Biochemist: The target is a DUF5339 domain-containing protein from Gammaproteobacteria.

Target sequence: MKPLLLSLLLLPAVAFANPTKMADDYCDTFKDISIKAYDTKEPAEKIAKDAVASLNAKKFDFAKLEATEAQFTEGTIEVVNSLRDAKAEIGSRAEFQEGLTQIVAACKIQLTSALEEQKK

Starting binder: QRERARSIMEEFLYFPLKQLLIIFAARKGATREELEEALEELEELYEEFEEFMEERGIDNEEMRESFEDIMDEIEEEIEENQ

This is the structural model for those sequences.
Amino acid sequence: MKPLLLSLLLLPAVAFANPTKMADDYCDTFKDISIKAYDTKEPAEKIAKDAVASLNAKKFDFAKLEATEAQFTEGTIEVVNSLRDAKAEIGSRAEFQEGLTQIVAACKIQLTSALEEQKK
Amino acid sequence: QRERARSIMEEFLYFPLKQLLIIFAARKGATREELEEALEELEELYEEFEEFMEERGIDNEEMRESFEDIMDEIEEEIEENQ
Repeated sequence: MKPLLLSLLLLPAVAFANPTKMADDYCDTFKDISIKAYDTKEPAEKIAKDAVASLNAKKFDFAKLEATEAQFTEGTIEVVNSLRDAKAEIGSRAEFQEGLTQIVAACKIQLTSALEEQKK
Repeated sequence: QRERARSIMEEFLYFPLKQLLIIFAARKGATREELEEALEELEELYEEFEEFMEERGIDNEEMRESFEDIMDEIEEEIEENQ
């Protein structure tokens, strides 16, 4: 048992974050960004900075998605601004949360699939 | 004007954002016509997303099922708003 375990653990475990874990971390960060945009008046730049810090704390690798922290920061600022511009059209916080939960669940399925296909 | 192709990371910021915006607009005091318009907008958005993914060799049945789940919920609202 001991020799087999050592051989199996050297190659694949070091090379990859689990696609499911990466998708979960990213899509949960999108959820947190959206909640902060709806619930607070925090500057969009601060929301983006905190989102980057959260992903970095989880050791998220933006390069796996062929992108940088700066690109993520810019996109997050656009998400926050767009949600705030549309906030008056959202019926209630309960409706916001329901729609967000649904879209985040879809995000995890979709991004997990995309990351698994990249490994081919 | 945007000249560069979006990365997968950027697509997974803008695509879920656009879905949310369409769904939220449809739910606020929505008439049957507004719900039907939201379905048309989602279909167009999903076609664009599928083209993005196909260009990268990504085609997955679970991904397509997630689109249907979202659209089915709006179709149920149309039936309830008789």

Structural biologist: Every structure and binding effect discussed here is computed, not measured.

Biochemist: What do Leu13 to Ile and Phe15 to Tyr do in the binder's first helix?

Structural biologist: Leu13 rests against target Tyr26, Phe72, Gly75 and Val79, while Phe15 grazes Gln110. The pair is predicted to impair binding greatly, so the start remains the running best. No reliable pose emerges, though isoleucine's branching near the backbone may fit poorly.

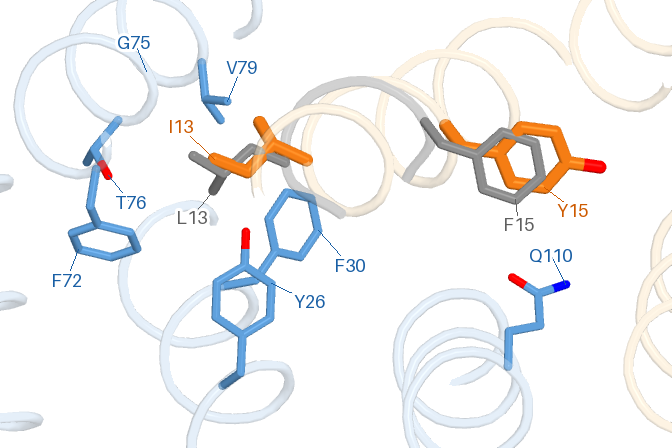
Leu13 to Ile and Phe15 to Tyr near target Tyr26, Phe72 and Gln110, with old side chains gray, new ones orange and target residues blue. Dashes in these pictures mark polar contacts in a single prediction; the text follows the consensus of the predictions, so the two can differ.

Biochemist: And Tyr14 to Phe, Phe15 to Leu and Pro16 to Thr?

Structural biologist: Tyr14 hydrogen-bonds to target Glu78, Phe15 skims Gln110, and Pro16 meets Phe30. This is a much poorer predicted binder. Thr16 adds contact with target Cys107, but Phe14 lacks the hydroxyl that bonded to Glu78, which may contribute.

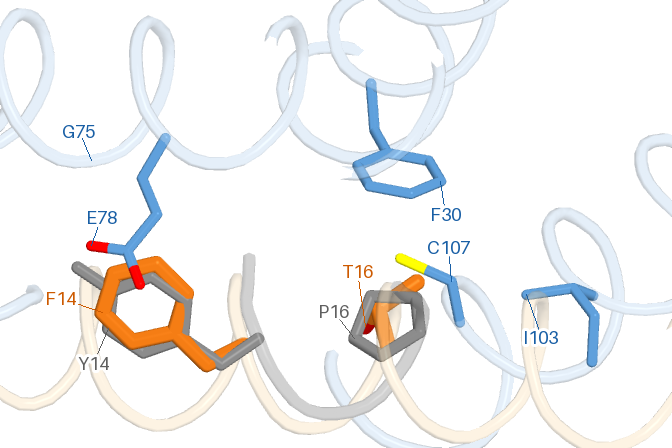
Tyr14 to Phe and Pro16 to Thr, with target Phe30, Glu78 and Cys107.

Biochemist: What about Leu13 to His, Lys28 to Glu and Glu73 to Asp?

Structural biologist: Leu13 occupies its hydrophobic patch, Lys28 has no steady partner, and Glu73, on the third helix, hydrogen-bonds to target Gln102. These are expected to reduce affinity. His13 loses target Val79, Glu28 approaches the like-charged Glu95, and the shorter Asp73 gives up the hydrogen bond. Any of these could matter.

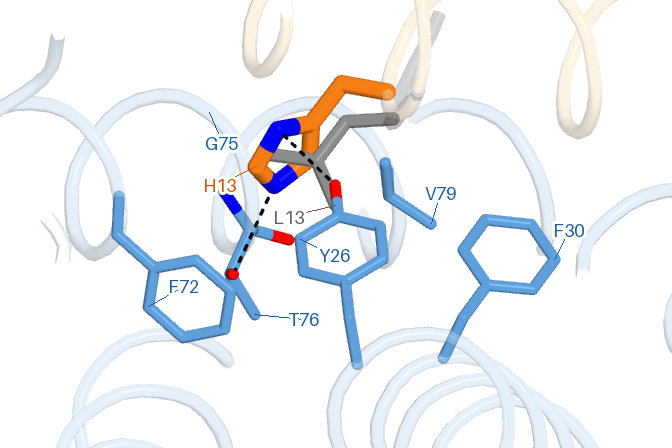
Leu13 to His among target Tyr26, Phe72 and Val79.

Biochemist: Suppose we take Ser7 to Leu, Gln19 to Glu and Phe49 to Tyr?

Structural biologist: Ser7 touches target Glu66, Gln19 lies on Ile103, and Phe49 brushes Gln110. Predicted binding is severely impaired, with no dependable pose. A charge against hydrophobic Ile103 could be costly.

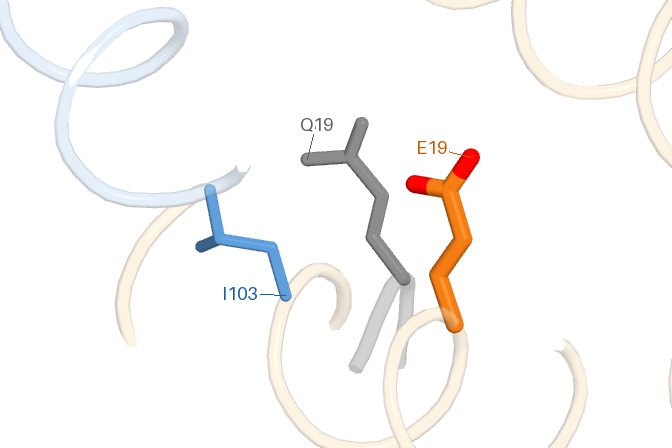
Gln19 to Glu beside target Ile103.

Biochemist: How about Tyr14 to Asn, Lys28 to Trp and Ser66 to Arg?

Structural biologist: Tyr14 and Ser66 hydrogen-bond to target Glu78 and Gln110 respectively, and Lys28 is free. The variant is a far poorer predicted binder. Its placement is uncertain, so disruption of those bonds is only a guess.

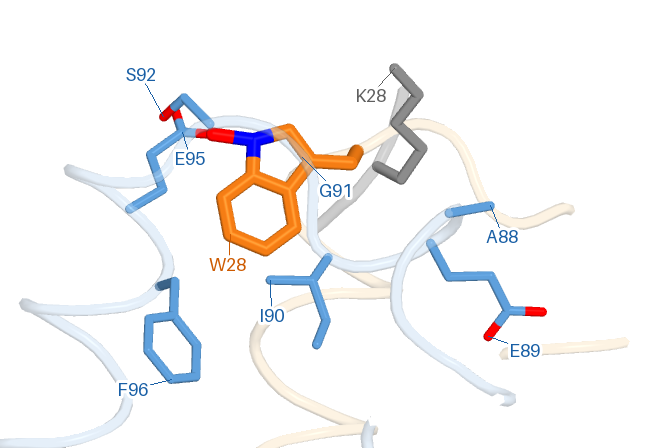
Lys28 to Trp near target Glu89, Ile90 and Glu95.

Biochemist: What happens with Ile8 to Asn, Phe12 to Met and Gln19 to His?

Structural biologist: Ile8 contacts target Leu65 and Gln118, Phe12 nestles among Tyr26, Gln110 and Leu111, and Gln19 meets Ile103. Expected affinity falls sharply. There is no trustworthy pose, but losing an aromatic ring and a hydrophobic branch may weaken packing.

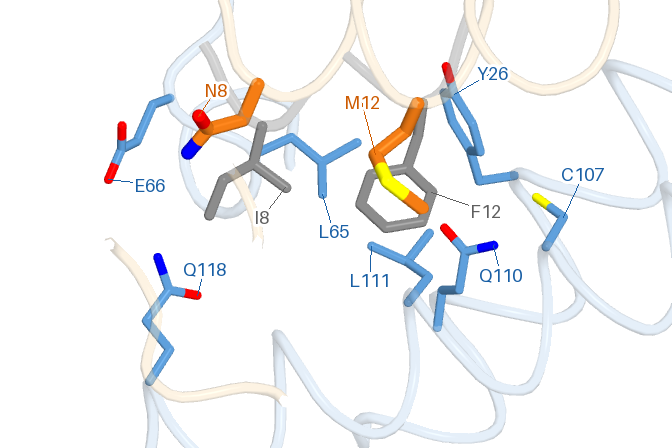
Phe12 to Met and Ile8 to Asn, with target Tyr26, Leu65 and Leu111.

Biochemist: And Phe24 to Leu with Glu62 to Lys?

Structural biologist: Phe24 sits against target Ile90 and Phe96, while Glu62 grazes Ile109. The pair is predicted to improve binding and enters the running best. Leu24 keeps both partners, Lys62 stays peripheral, and binder Lys28 gains a hydrogen bond to the target's Ala88 backbone. The smaller leucine may let the helix settle closer, though neither substitution is tested alone.

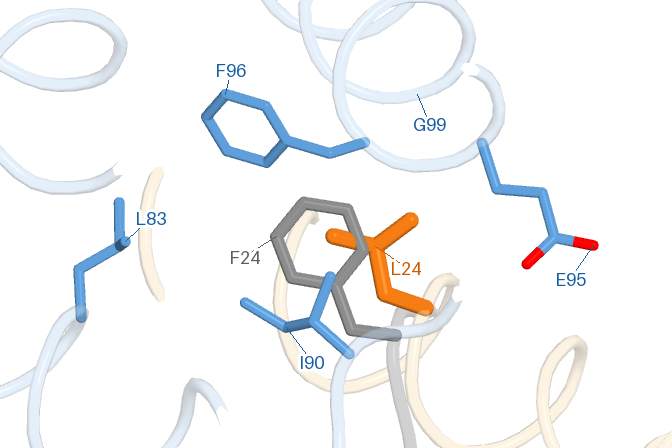
Phe24 to Leu beside target Ile90 and Phe96.

Biochemist: From there, what about Arg4 to Tyr, Arg27 to Asn and Ile58 to His?

Structural biologist: Arg4 has no steady partner, Arg27 skims target Gly99 and Gln102, and Ile58, in a loop, rests on Ala114 and Glu117. They are expected to reduce affinity greatly. With no convincing pose, the contacts cannot say why.

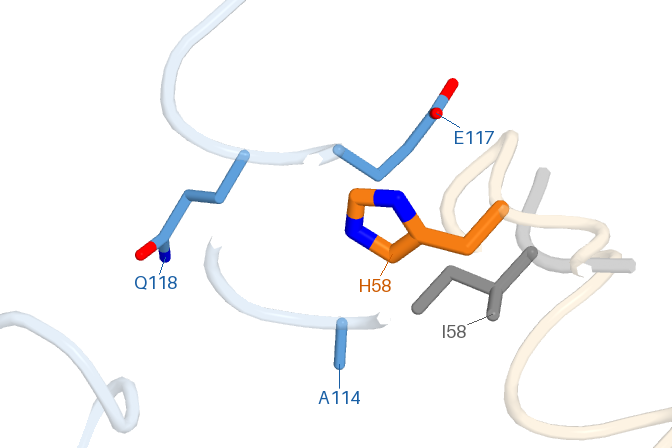
Ile58 to His near target Ala114 and Glu117.

Biochemist: What of Met9 to Gly, Pro16 to Gln and Asp59 to Pro?

Structural biologist: Met9 packs among target Tyr26, Leu65, Ala67, Gln71 and Phe72. Pro16 touches Phe30, and Asp59 brushes Glu117. This is a better predicted binder and becomes the running best. Gly9 sheds the packing but keeps its backbone hydrogen bonds to target Tyr26 and Leu65. Gln16 spans target Phe30, Ile103 and Cys107 and hydrogen-bonds to Gln110, as binder Gln19 now does. Glutamine's reach, which the earlier threonine lacked, may help, but the credit belongs to the set.

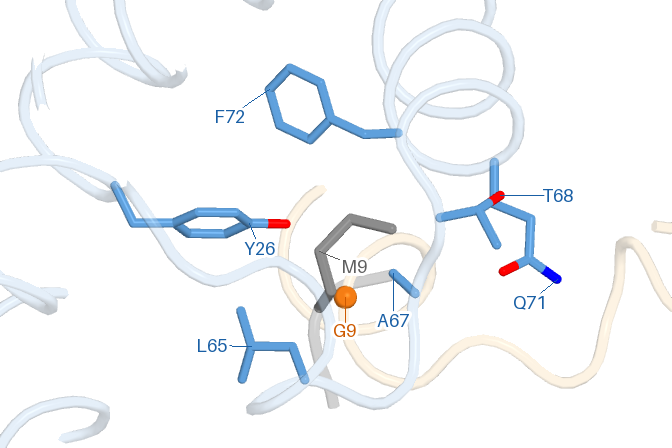
Met9 to Gly among target Tyr26, Leu65 and Phe72.

Biochemist: How do Glu10 to Asn and Met63 to Gln fare?

Structural biologist: Glu10 lies on target Gln71 and Gly75, near the like-charged Glu74, and Met63 packs against Gln110. The pair is predicted to impair binding markedly. Gln63 bonds to the target's Gln110 backbone, but binder Gln19 loses its hydrogen bond, and Leu17 and Leu21 leave target Leu83 and Ile90. That shift may outweigh any relief from repulsion.

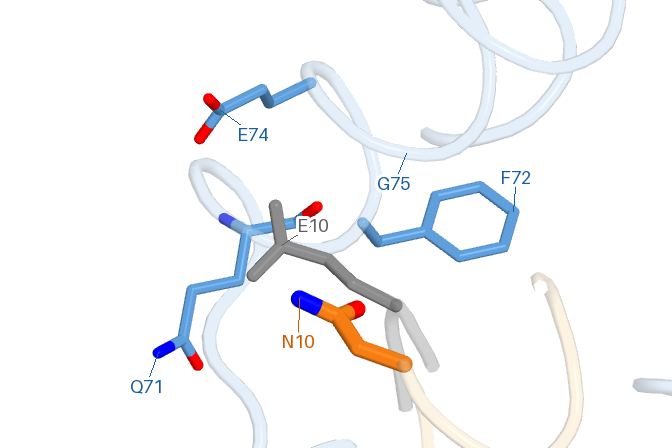
Glu10 to Asn near target Gln71, Glu74 and Gly75.

Biochemist: And Ile8 to Leu with Glu75 to Arg?

Structural biologist: Ile8 now only grazes target Leu65 and Glu66, and Glu75 has no steady partner. Predicted binding is essentially unchanged, so neither is kept. Leu8 packs on both residues and makes a backbone hydrogen bond with Leu65, but losses elsewhere may offset this.

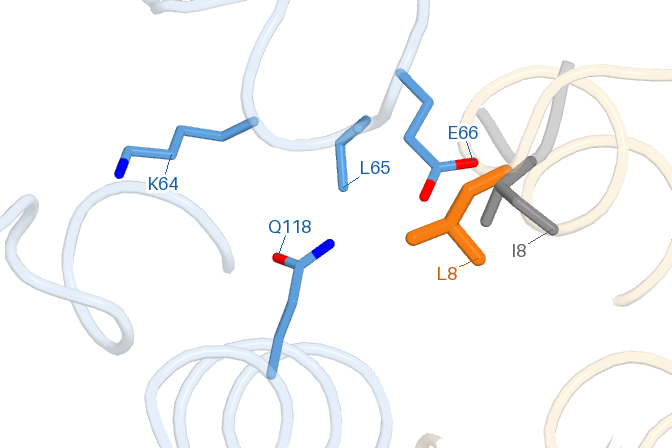
Ile8 to Leu beside target Leu65 and Glu66.

Biochemist: What about Ala5 to Tyr, Glu10 to Gln and Arg56 to His?

Structural biologist: Ala5 is free, Glu10 lies on target Gln71 and Gly75, and Arg56, on the second helix, forms a salt bridge with Glu66. The result is a poorer predicted binder. Gln10 bonds to the target's Gln71 backbone, but His56 loses the salt bridge, a plausible cost.

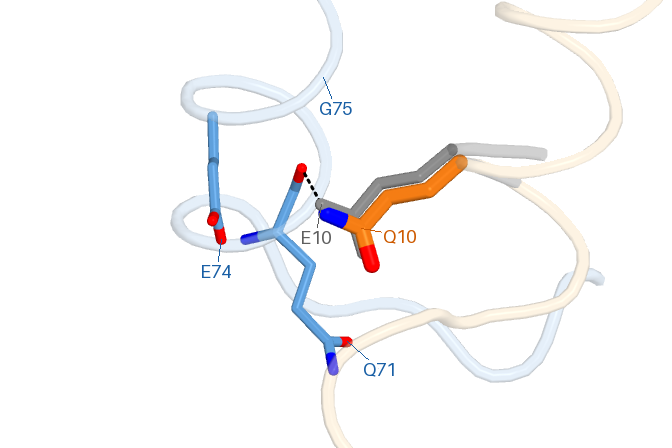
Glu10 to Gln near target Gln71 and Glu74.

Biochemist: And Gln1 to Gly, Ile8 to Leu and Ala30 to Val?

Structural biologist: Of these, only Ile8 reaches the target, lightly, at Leu65 and Glu66. The set is expected to reduce affinity. Leu8 again bonds to target Leu65, while binder Lys28 leaves Ile90 and Gly91. Leu8 appeared earlier without net harm, so the other substitutions may act indirectly.

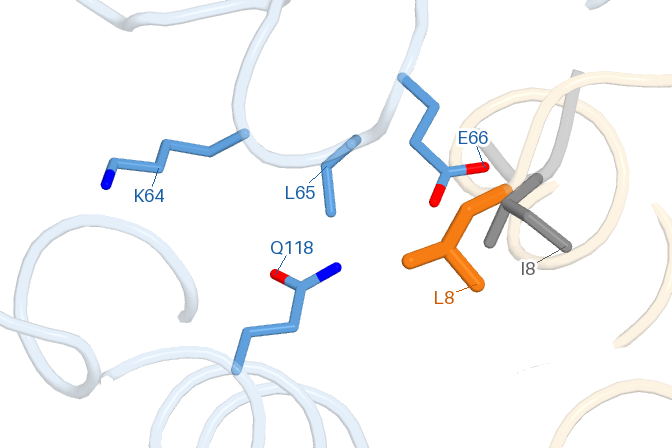
Ile8 to Leu with target Lys64, Leu65 and Glu66.

Biochemist: What comes of Arg56 to His, Met63 to Val and Asp72 to Glu?

Structural biologist: Arg56 pairs with target Glu66, Met63 lies on Gln110, and Asp72 has no steady contact. Predicted binding is greatly impaired. The salt bridge goes, and although Val63 still touches Gln110, binder Leu17, Gln19 and Leu21 lose the same contacts as with Gln63. Methionine may therefore help seat the first helix.

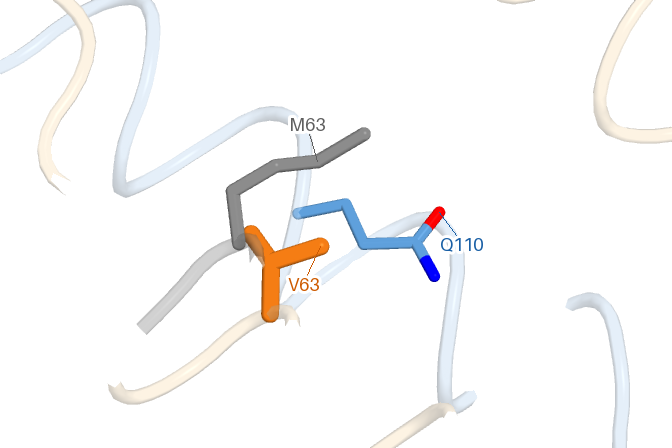
Met63 to Val beside target Gln110.

Biochemist: How about Phe12 to Trp, Leu13 to Val and Phe15 to Ala?

Structural biologist: Phe12 fits among target Tyr26, Cys107, Gln110 and Leu111. Leu13 meets Tyr26, Phe30 and Phe72, and Phe15 skims Gln110. This is a much poorer predicted binder. Trp12 loses target Cys107, Val13 trades Phe30 and Phe72 for Val79, and Ala15 has no steady contact. Shape probably matters here, beyond hydrophobicity.

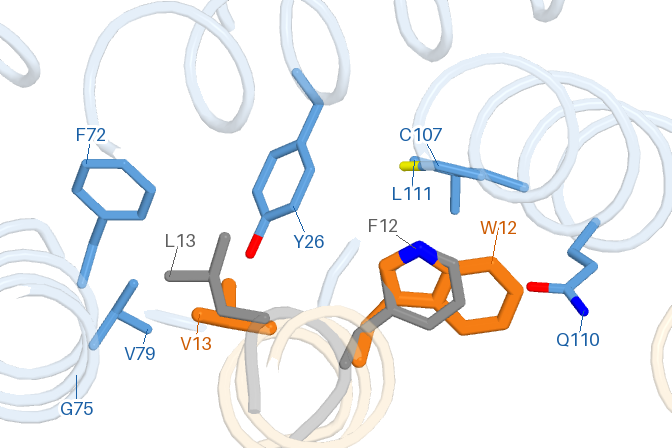
Leu13 to Val and Phe12 to Trp, with target Tyr26, Phe72 and Cys107.

Biochemist: And Gln19 to Asn, Phe52 to Ile and Ser66 to Gln?

Structural biologist: Gln19 and Ser66 both hydrogen-bond to target Gln110, and Phe52 rests on Glu66. These are expected to reduce affinity substantially. Both bonds and the Glu66 contact vanish, suggesting that asparagine is too short at 19 and glutamine too bulky at 66.

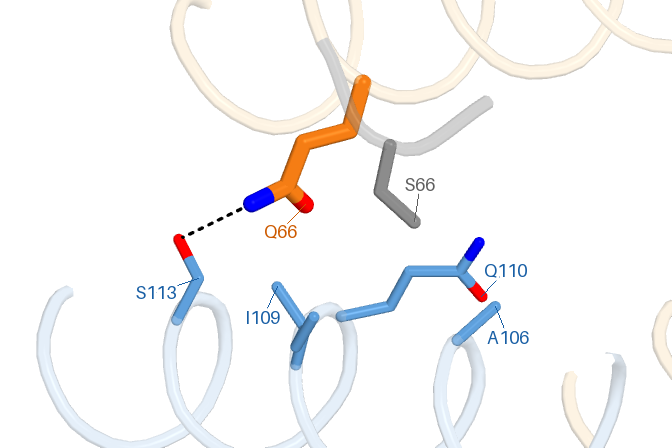
Ser66 to Gln near target Ile109 and Gln110.

Biochemist: Which design is best overall?

Structural biologist: The one carrying Met9 to Gly, Pro16 to Gln, Phe24 to Leu, Asp59 to Pro and Glu62 to Lys. It is a far better predicted binder than the start, with a confidently modelled interface.

Final binder: QRERARSIGEEFLYFQLKQLLIILAARKGATREELEEALEELEELYEEFEEFMEERGIPNEKMRESFEDIMDEIEEEIEENQ

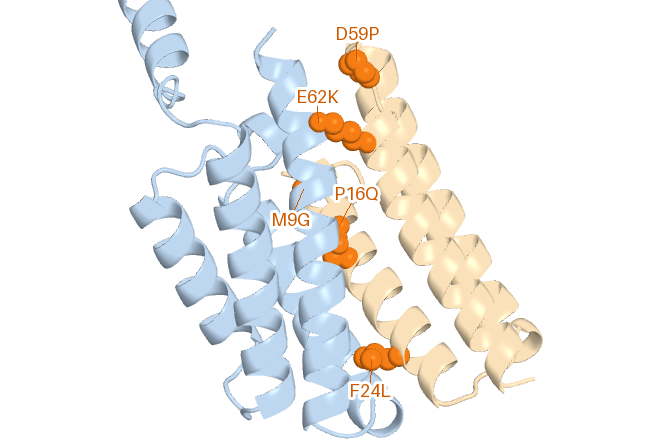
The final complex, with the target pale blue, the binder pale orange and side chains that differ from the start as orange spheres.

Biochemist: So what does this target want?

Structural biologist: The predictions favor a hydrophobic face on the binder's first helix. Phe12 and Leu13 pack around target Tyr26, and leucines at 17, 20, 21 and 24 cover the surface formed by Val79, Leu83, Ile90, Leu100 and Ile103. Position 9 can keep its backbone bonds without a side chain.

They also favor neutral polar partners for target Gln110, namely binder Gln16, Gln19 and a small Ser66, with Met63 packed alongside. At the edges, binder Arg56 supplies a positive charge for target Glu66, and Glu73 reaches Gln102.

They disfavor reshaping binder positions 12 and 13, replacing Gln19 or Met63, enlarging Ser66 and losing the salt bridge. Each of those came with other substitutions, so the individual costs remain inferences.